Engineer: How does an antibody grip a surface where positive and negative charges lie among aromatic and aliphatic side chains? That is the problem at this site on acetone carboxylase from Actinomycetes.

The target sequence, possibly a single domain, is: MPACQTRPVSDRESPAICAAKGCRAAAIWAVVWNNPKLHAPDREKVWVACDEHKQPLADHLAVRSFLKRVEPLRAAD

The starting antibody Fv is: VH: QVQLVQSGAEVKKPGSSVKVSCKASGGDDEDVIDHWVRQAPGQGLEWIGRIVDDNDQINYNQKFKGRATITADKSTSTAYMELSSLRSEDTAVYYCAREDLDPLDAFDYWGQGTLVTVSS VL: QIQLTQSPSSLSASVGDRVTITCSASSSMLSNYWYQQKPGKAPKAWIYYNKYLDSGVPSRFSGSGSGTDYTLTISSLQPEDFATYYCQQLSSNGDTFGGGTKVEIK

Analyst: It has to suit both the charges and the shape. All structures and binding effects here come from computation, and none from measurement. Numbering is sequential along each chain; binder residues carry VH or VL, and unprefixed residues are the target's.

Engineer: What does VL S31V do? This CDR-L1 serine has no lasting contact with the target.

Analyst: The modelled interface improves, and the mutation is kept. Valine rests against Asp59 and Val63, so its branched, nonpolar side chain probably covers helix surface that serine leaves open.

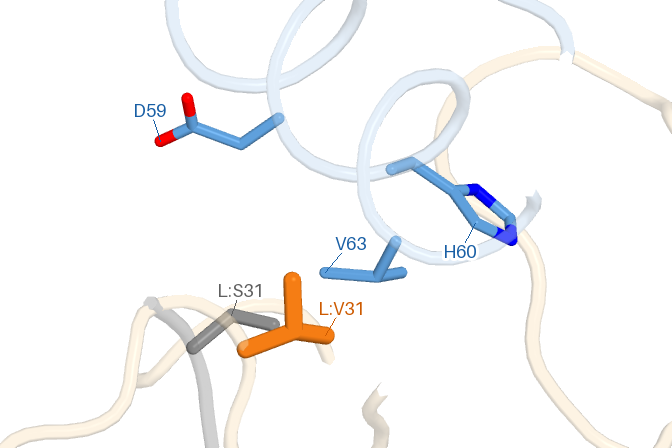
VL S31V near Asp59, His60 and Val63, with the old side chain gray, the new one orange and target residues blue. Dashes in these pictures mark polar contacts in a single prediction; the discussion ignores those that don't recur across predictions.

Engineer: In CDR-L2, VL Tyr49 lies against Pro56 and Asp59 and hydrogen-bonds to the latter. What about VL Y49K?

Analyst: The modelled interaction is about as strong, so tyrosine stays. Lysine still touches Pro56 and forms a salt bridge with Asp59, apparently an even trade for the ring's contacts.

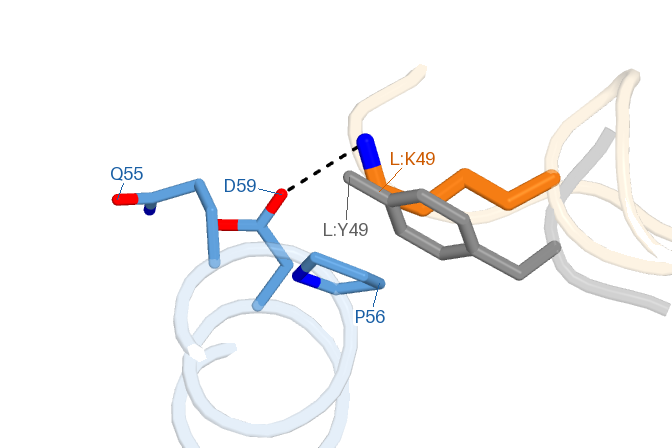
VL Y49K with target Gln55, Pro56 and Asp59.

Engineer: VL aside, VH Leu101 in CDR-H3 touches Phe66. How does VH L101W fare?

Analyst: The modelled interface deteriorates, and leucine remains. Tryptophan reaches Trp47, His60, Leu61, Arg64 and Phe66, but VH Asp31 loses contact with Trp33. The bulky indole may fit only by displacing its neighbours.

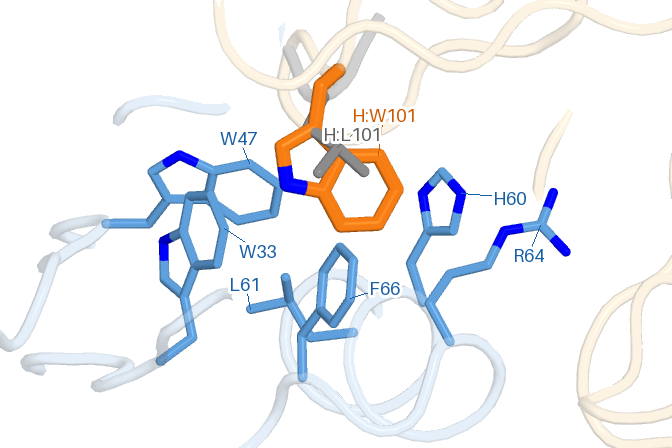
VH L101W among target Trp33, Trp47, His60, Leu61, Arg64 and Phe66.

Engineer: And VH H35W, where the CDR-H1 histidine just grazes Arg64?

Analyst: The modelled interaction gets weaker, so it is dropped. Tryptophan finds no steady partner. Despite gains elsewhere, VH Pro103 loses Ala19 and Leu57, and VH Leu104 loses Ala20, suggesting that the added bulk shifts CDR-H3.

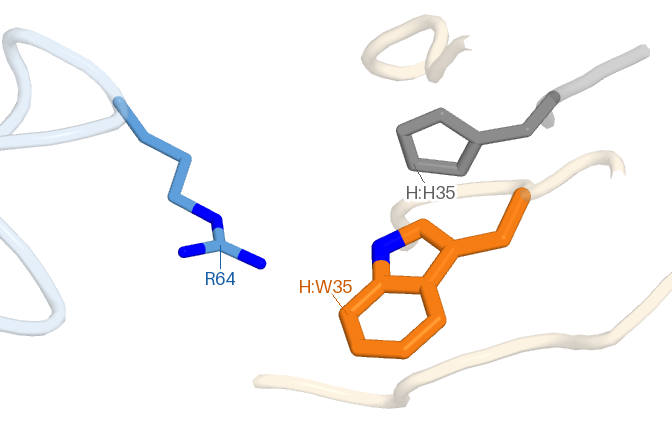
VH H35W with target Arg64.

Engineer: VH Gln57 in CDR-H2 hydrogen-bonds to Asn35 and leans on Lys37. What follows from VH Q57N?

Analyst: The modelled interface holds level, and glutamine stays. The shorter amide keeps Lys37 but loses the hydrogen bond, which therefore seems to contribute little.

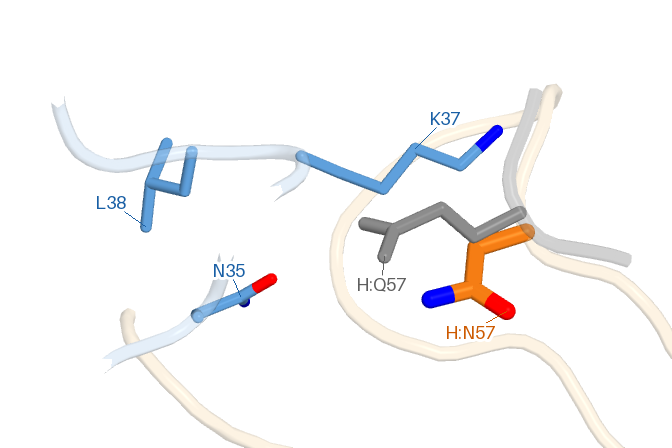
VH Q57N with target Asn35, Lys37 and Leu38.

Engineer: VL Y52F removes the hydroxyl from a CDR-L2 tyrosine that hydrogen-bonds to Glu52 and His53 and rests on the histidine. What happens?

Analyst: The modelled interaction gets stronger, making this the best design so far. Phenylalanine settles against Glu52, His53 and Pro56, while VH Leu104 leaves Pro56. Without a hydroxyl to satisfy, the ring may be freer to sit snugly.

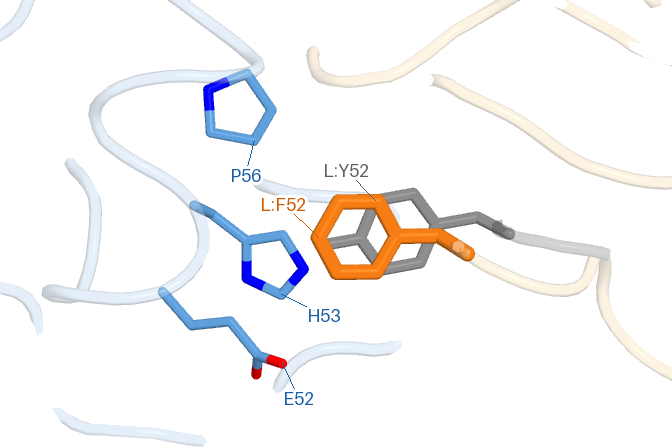
VL Y52F with target Glu52, His53 and Pro56.

Engineer: VH Glu99 in CDR-H3 has a hydrogen bond to His60 and a salt bridge to Arg64. What does VH E99T do?

Analyst: The modelled interface deteriorates sharply, and glutamate is retained. Threonine makes no stable target contact, though VL Tyr33 picks up His60. Losing both the reach and the charge that paired with Arg64 is the likely cause.

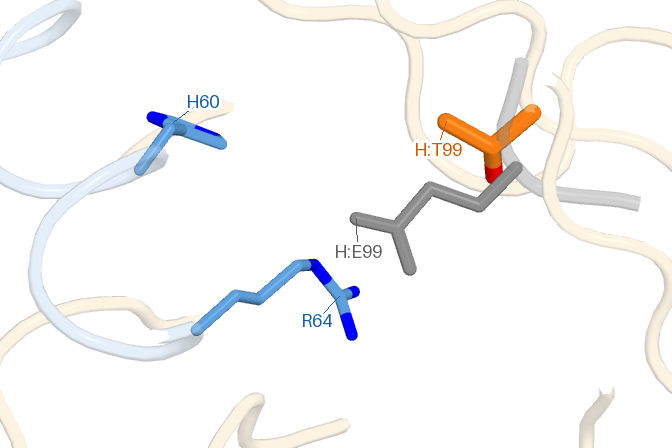
VH E99T with target His60 and Arg64.

Engineer: What about VH Q57F, replacing the glutamine that meets Asn35 and Lys37?

Analyst: Little changes in modelled strength, so it is not adopted. The ring touches Lys37 and Phe66, and CDR-H1 gains contacts with Asn35, Leu38 and His39. The contacts alone do not explain why these additions bring no benefit.

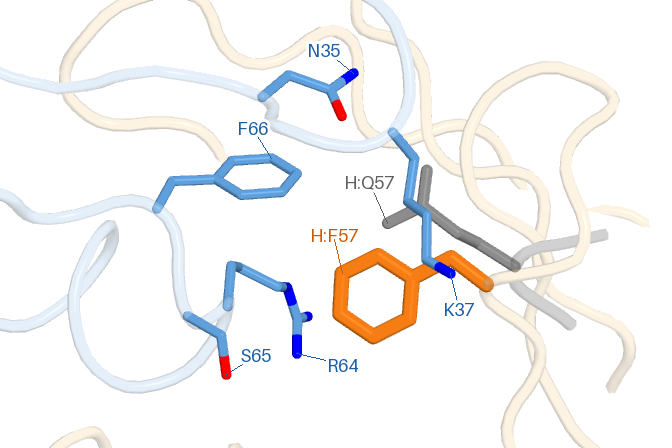
VH Q57F with target Asn35, Lys37 and Phe66.

Engineer: VH Pro103 in CDR-H3 nestles against Ala19, Trp47 and Leu57, with a backbone hydrogen bond to Lys21. And VH P103L?

Analyst: The modelled interaction is much the same, and proline stays. Leucine has no persistent contact, and VL Tyr49 loses Asp59. However, VH Leu101 and VH Leu104 engage Trp47, and VH Asp102 pairs with Lys45, so the loop may compensate by rearranging.

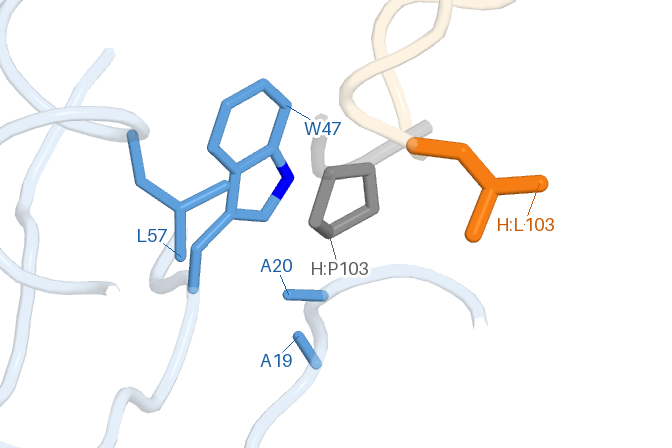
VH P103L with target Ala19, Ala20, Trp47 and Leu57.

Engineer: The next trial is VH L101F + VL L30Q. Beforehand, VH Leu101 touches Trp33 and Phe66, and VL Leu30 in CDR-L1 touches Asp59 and Val63. The result?

Analyst: The modelled interface improves, and both mutations enter the best design so far. VH Phe101 sits among Trp47, His60, Leu61, Arg64 and Phe66, while VL Gln30 only brushes Asp59. Hydrogen bonds also appear from VH Glu30 to His39 and from VH Asp53 to Asn35. A phenyl ring plausibly fills the hollow without tryptophan's excess bulk, but this trial cannot divide the credit between the mutations.

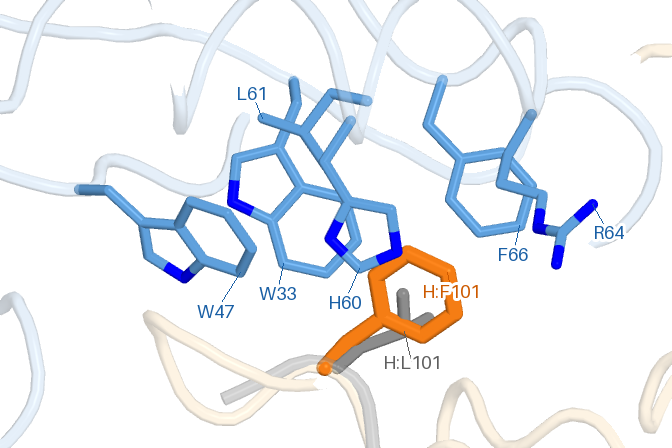
VH L101F among target Trp33, Trp47, His60, Leu61, Arg64 and Phe66.

Engineer: VH Asp54 in CDR-H2 has no regular target partner. Does VH D54E matter?

Analyst: The modelled interface is essentially unchanged, so aspartate remains. Glutamate finds no partner either, and the neighbouring VH Asp53 loses its bond to Asn35 at little apparent cost.

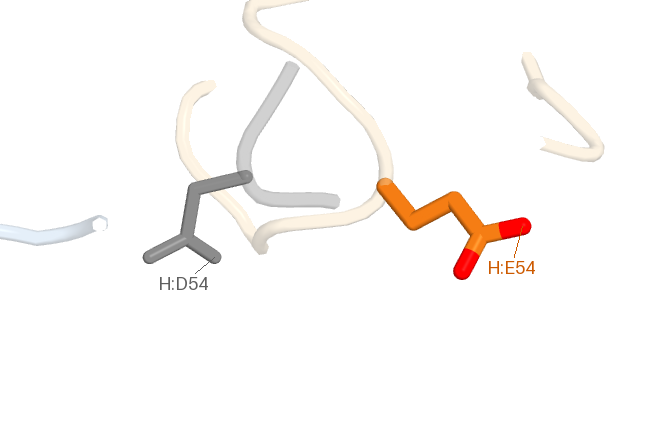
VH D54E, with the old binder laid onto the new pose and no target residue near enough to draw.

Engineer: What about VH E99R, at the glutamate that contacts His60 and pairs with Arg64?

Analyst: The modelled interaction gets far weaker, and the mutation is discarded. The predicted placement is too uncertain to read contacts from. Repulsion from Arg64 is plausible and, together with the threonine result, points to a need for negative charge here.

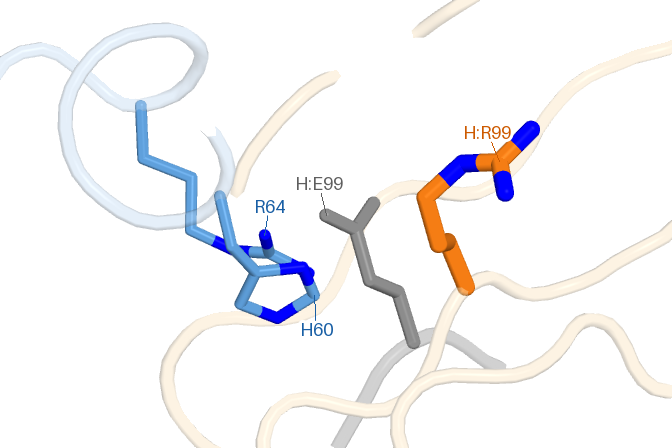
VH E99R with target His60 and Arg64.

Engineer: Take VL Y49F + VL S92Y. VL Tyr49 contacts Pro56 and hydrogen-bonds to Asp59, while VL Ser92 in CDR-L3 skims Val63. How does the pair do?

Analyst: The modelled interface deteriorates, and neither is kept. VL Phe49 lies against Pro56 and His60, VL Tyr92 hardly reaches Val63 and Ser65, and VH Asp105 trades its bond to His60 for a salt bridge with Lys21. Losing a polar partner for Asp59, which tyrosine and lysine both supplied, may matter, though neither mutation is isolated.

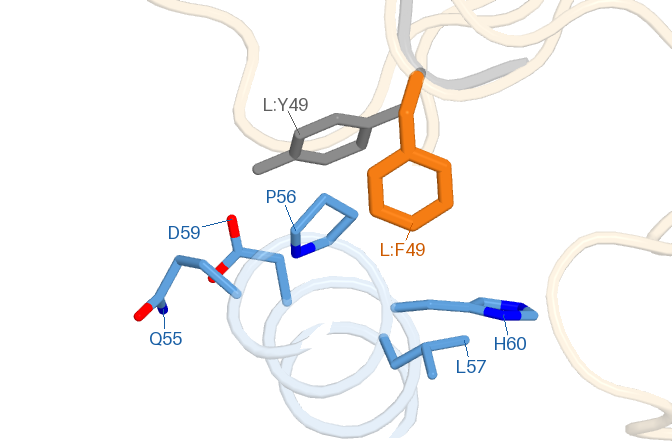
VL Y49F with target Pro56, Asp59 and His60.

Engineer: VH Phe101 spans Trp47, His60, Leu61, Arg64 and Phe66. What happens with VH F101I?

Analyst: A much weaker modelled interaction results, so phenylalanine stays. Isoleucine touches Trp33, Trp47 and Phe66 but misses the helix residues, and the rest of CDR-H3 loses contacts with Ala20, Leu57 and His60. Its branched shape seems a poor substitute for a flat ring.

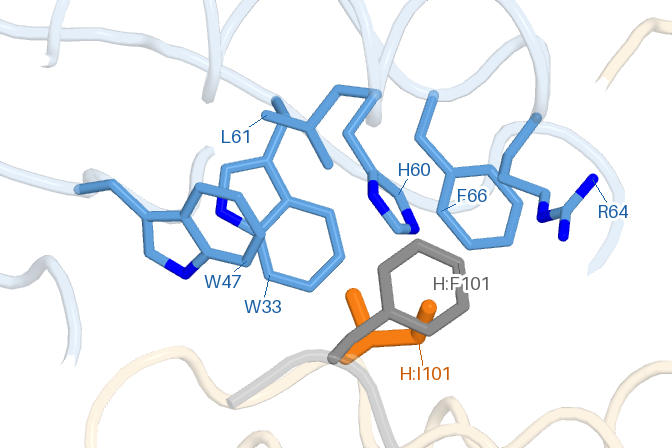
VH F101I among target Trp33, Trp47, His60, Leu61, Arg64 and Phe66.

Engineer: And VH D54Q, at the aspartate without a steady contact?

Analyst: The modelled interface neither gains nor loses appreciably, and aspartate is kept. Glutamine also stays clear of the target, suggesting that charge matters little here.

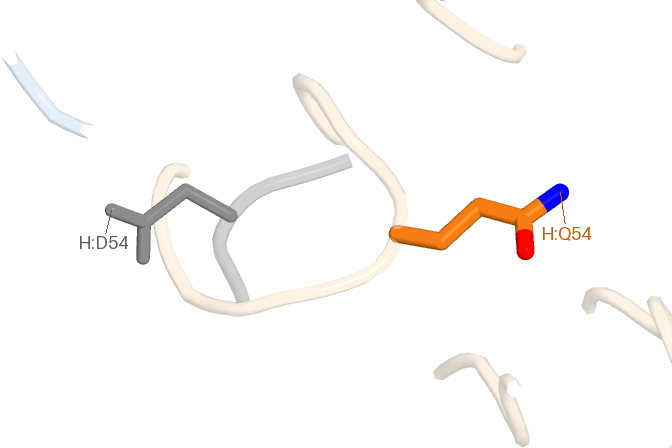
VH D54Q, with the old binder overlaid on the new pose and no target residue within drawing range.

Engineer: VH F101M + VL V31R replaces both the ring between Trp47 and the helix and the valine on Asp59 and Val63. What comes of that?

Analyst: The modelled interface deteriorates greatly, and both are dropped. No reliable arrangement of the complex emerges. Flexible methionine may fill the hollow poorly, or arginine may crowd the helix, but their effects cannot be separated.

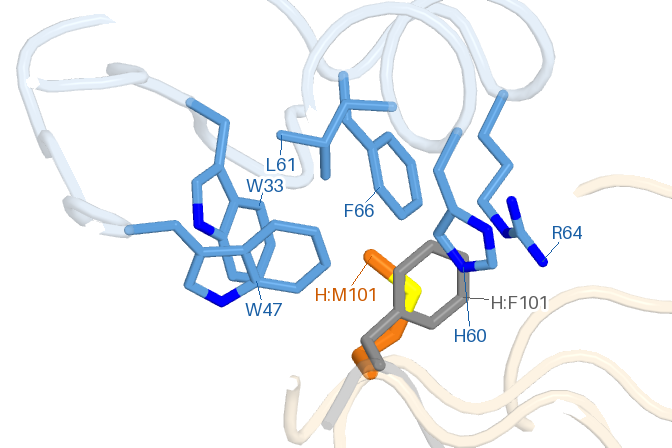
VH F101M among target Trp33, Trp47, His60, Leu61, Arg64 and Phe66.

Engineer: How about VH F101T, again replacing the ring that touches Trp47, Phe66 and the helix?

Analyst: The modelled interaction gets weaker, leaving phenylalanine in place. Threonine touches Trp33 and has a backbone hydrogen bond with Trp47, but loses the helix and Phe66. That bond may be why it suffers less than isoleucine; hydrophobicity alone does not account for the order.

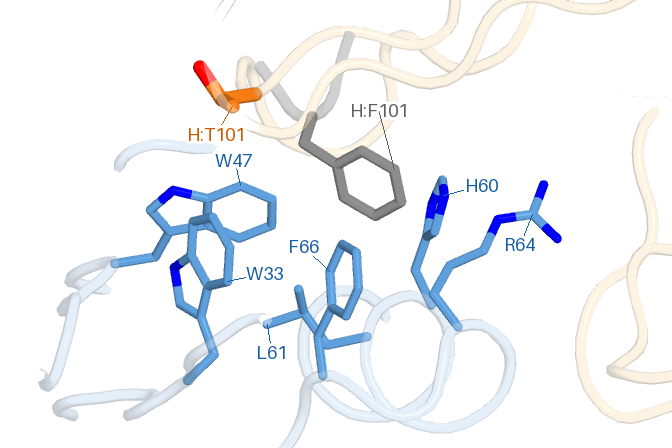
VH F101T among target Trp33, Trp47, His60, Leu61, Arg64 and Phe66.

Engineer: VH Asp31 in CDR-H1 rests on Trp33 and forms a salt bridge with Lys45. What does VH D31K do?

Analyst: It makes the modelled interaction far weaker and is not kept. Lysine merely grazes Leu38, VH Glu30 loses His39 and Arg43, and VH Asp53 loses Asn35. A positive charge facing this basic patch probably pushes the loop away.

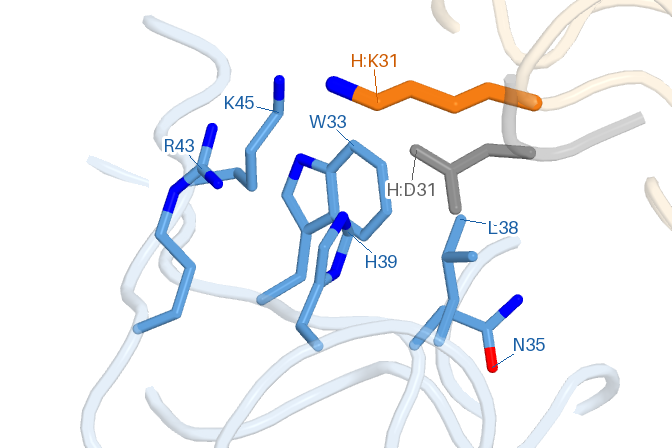
VH D31K with target Trp33, Leu38, His39, Arg43 and Lys45.

Engineer: Which design is best overall?

Analyst: The one carrying VH L101F + VL L30Q + VL S31V + VL Y52F. Its modelled interaction is far stronger than the starting design's, and its interface is predicted with confidence.

Its sequence is: VH: QVQLVQSGAEVKKPGSSVKVSCKASGGDDEDVIDHWVRQAPGQGLEWIGRIVDDNDQINYNQKFKGRATITADKSTSTAYMELSSLRSEDTAVYYCAREDFDPLDAFDYWGQGTLVTVSS VL: QIQLTQSPSSLSASVGDRVTITCSASSSMQVNYWYQQKPGKAPKAWIYYNKFLDSGVPSRFSGSGSGTDYTLTISSLQPEDFATYYCQQLSSNGDTFGGGTKVEIK

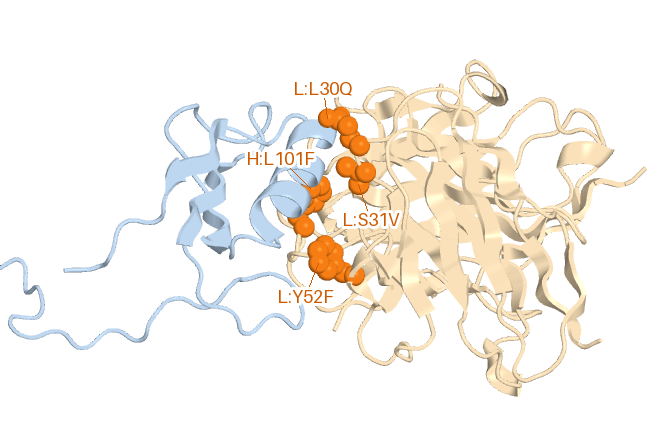
The whole final complex, with the target pale blue, the binder pale orange and side chains that differ from the start as orange spheres.

Engineer: So what does this target want from a binder?

Analyst: The predictions favor acids facing its basic residues, above all VH Glu99 at Arg64 and His60, and VH Asp31 at Lys45. At VH position 101 they favor phenylalanine, reaching across Trp47, Phe66 and the helix. Along that helix, they favor a small nonpolar side chain at VL 31, a plain aromatic ring at VL 52 and, less certainly, a polar partner for Asp59 at VL 49. VL Gln30 has no separately established benefit, while VH 54, VH 57 and VH 103 tolerate the substitutions tried without gaining from them.

They disfavor removing the charge at VH 99, reversing it there or at VH 31, putting tryptophan at VH 35 or VH 101, and exchanging VH Phe101 for isoleucine or threonine. A longer list of contacts does not guarantee a stronger modelled interaction, so a side chain is best judged together with what happens to its neighbours.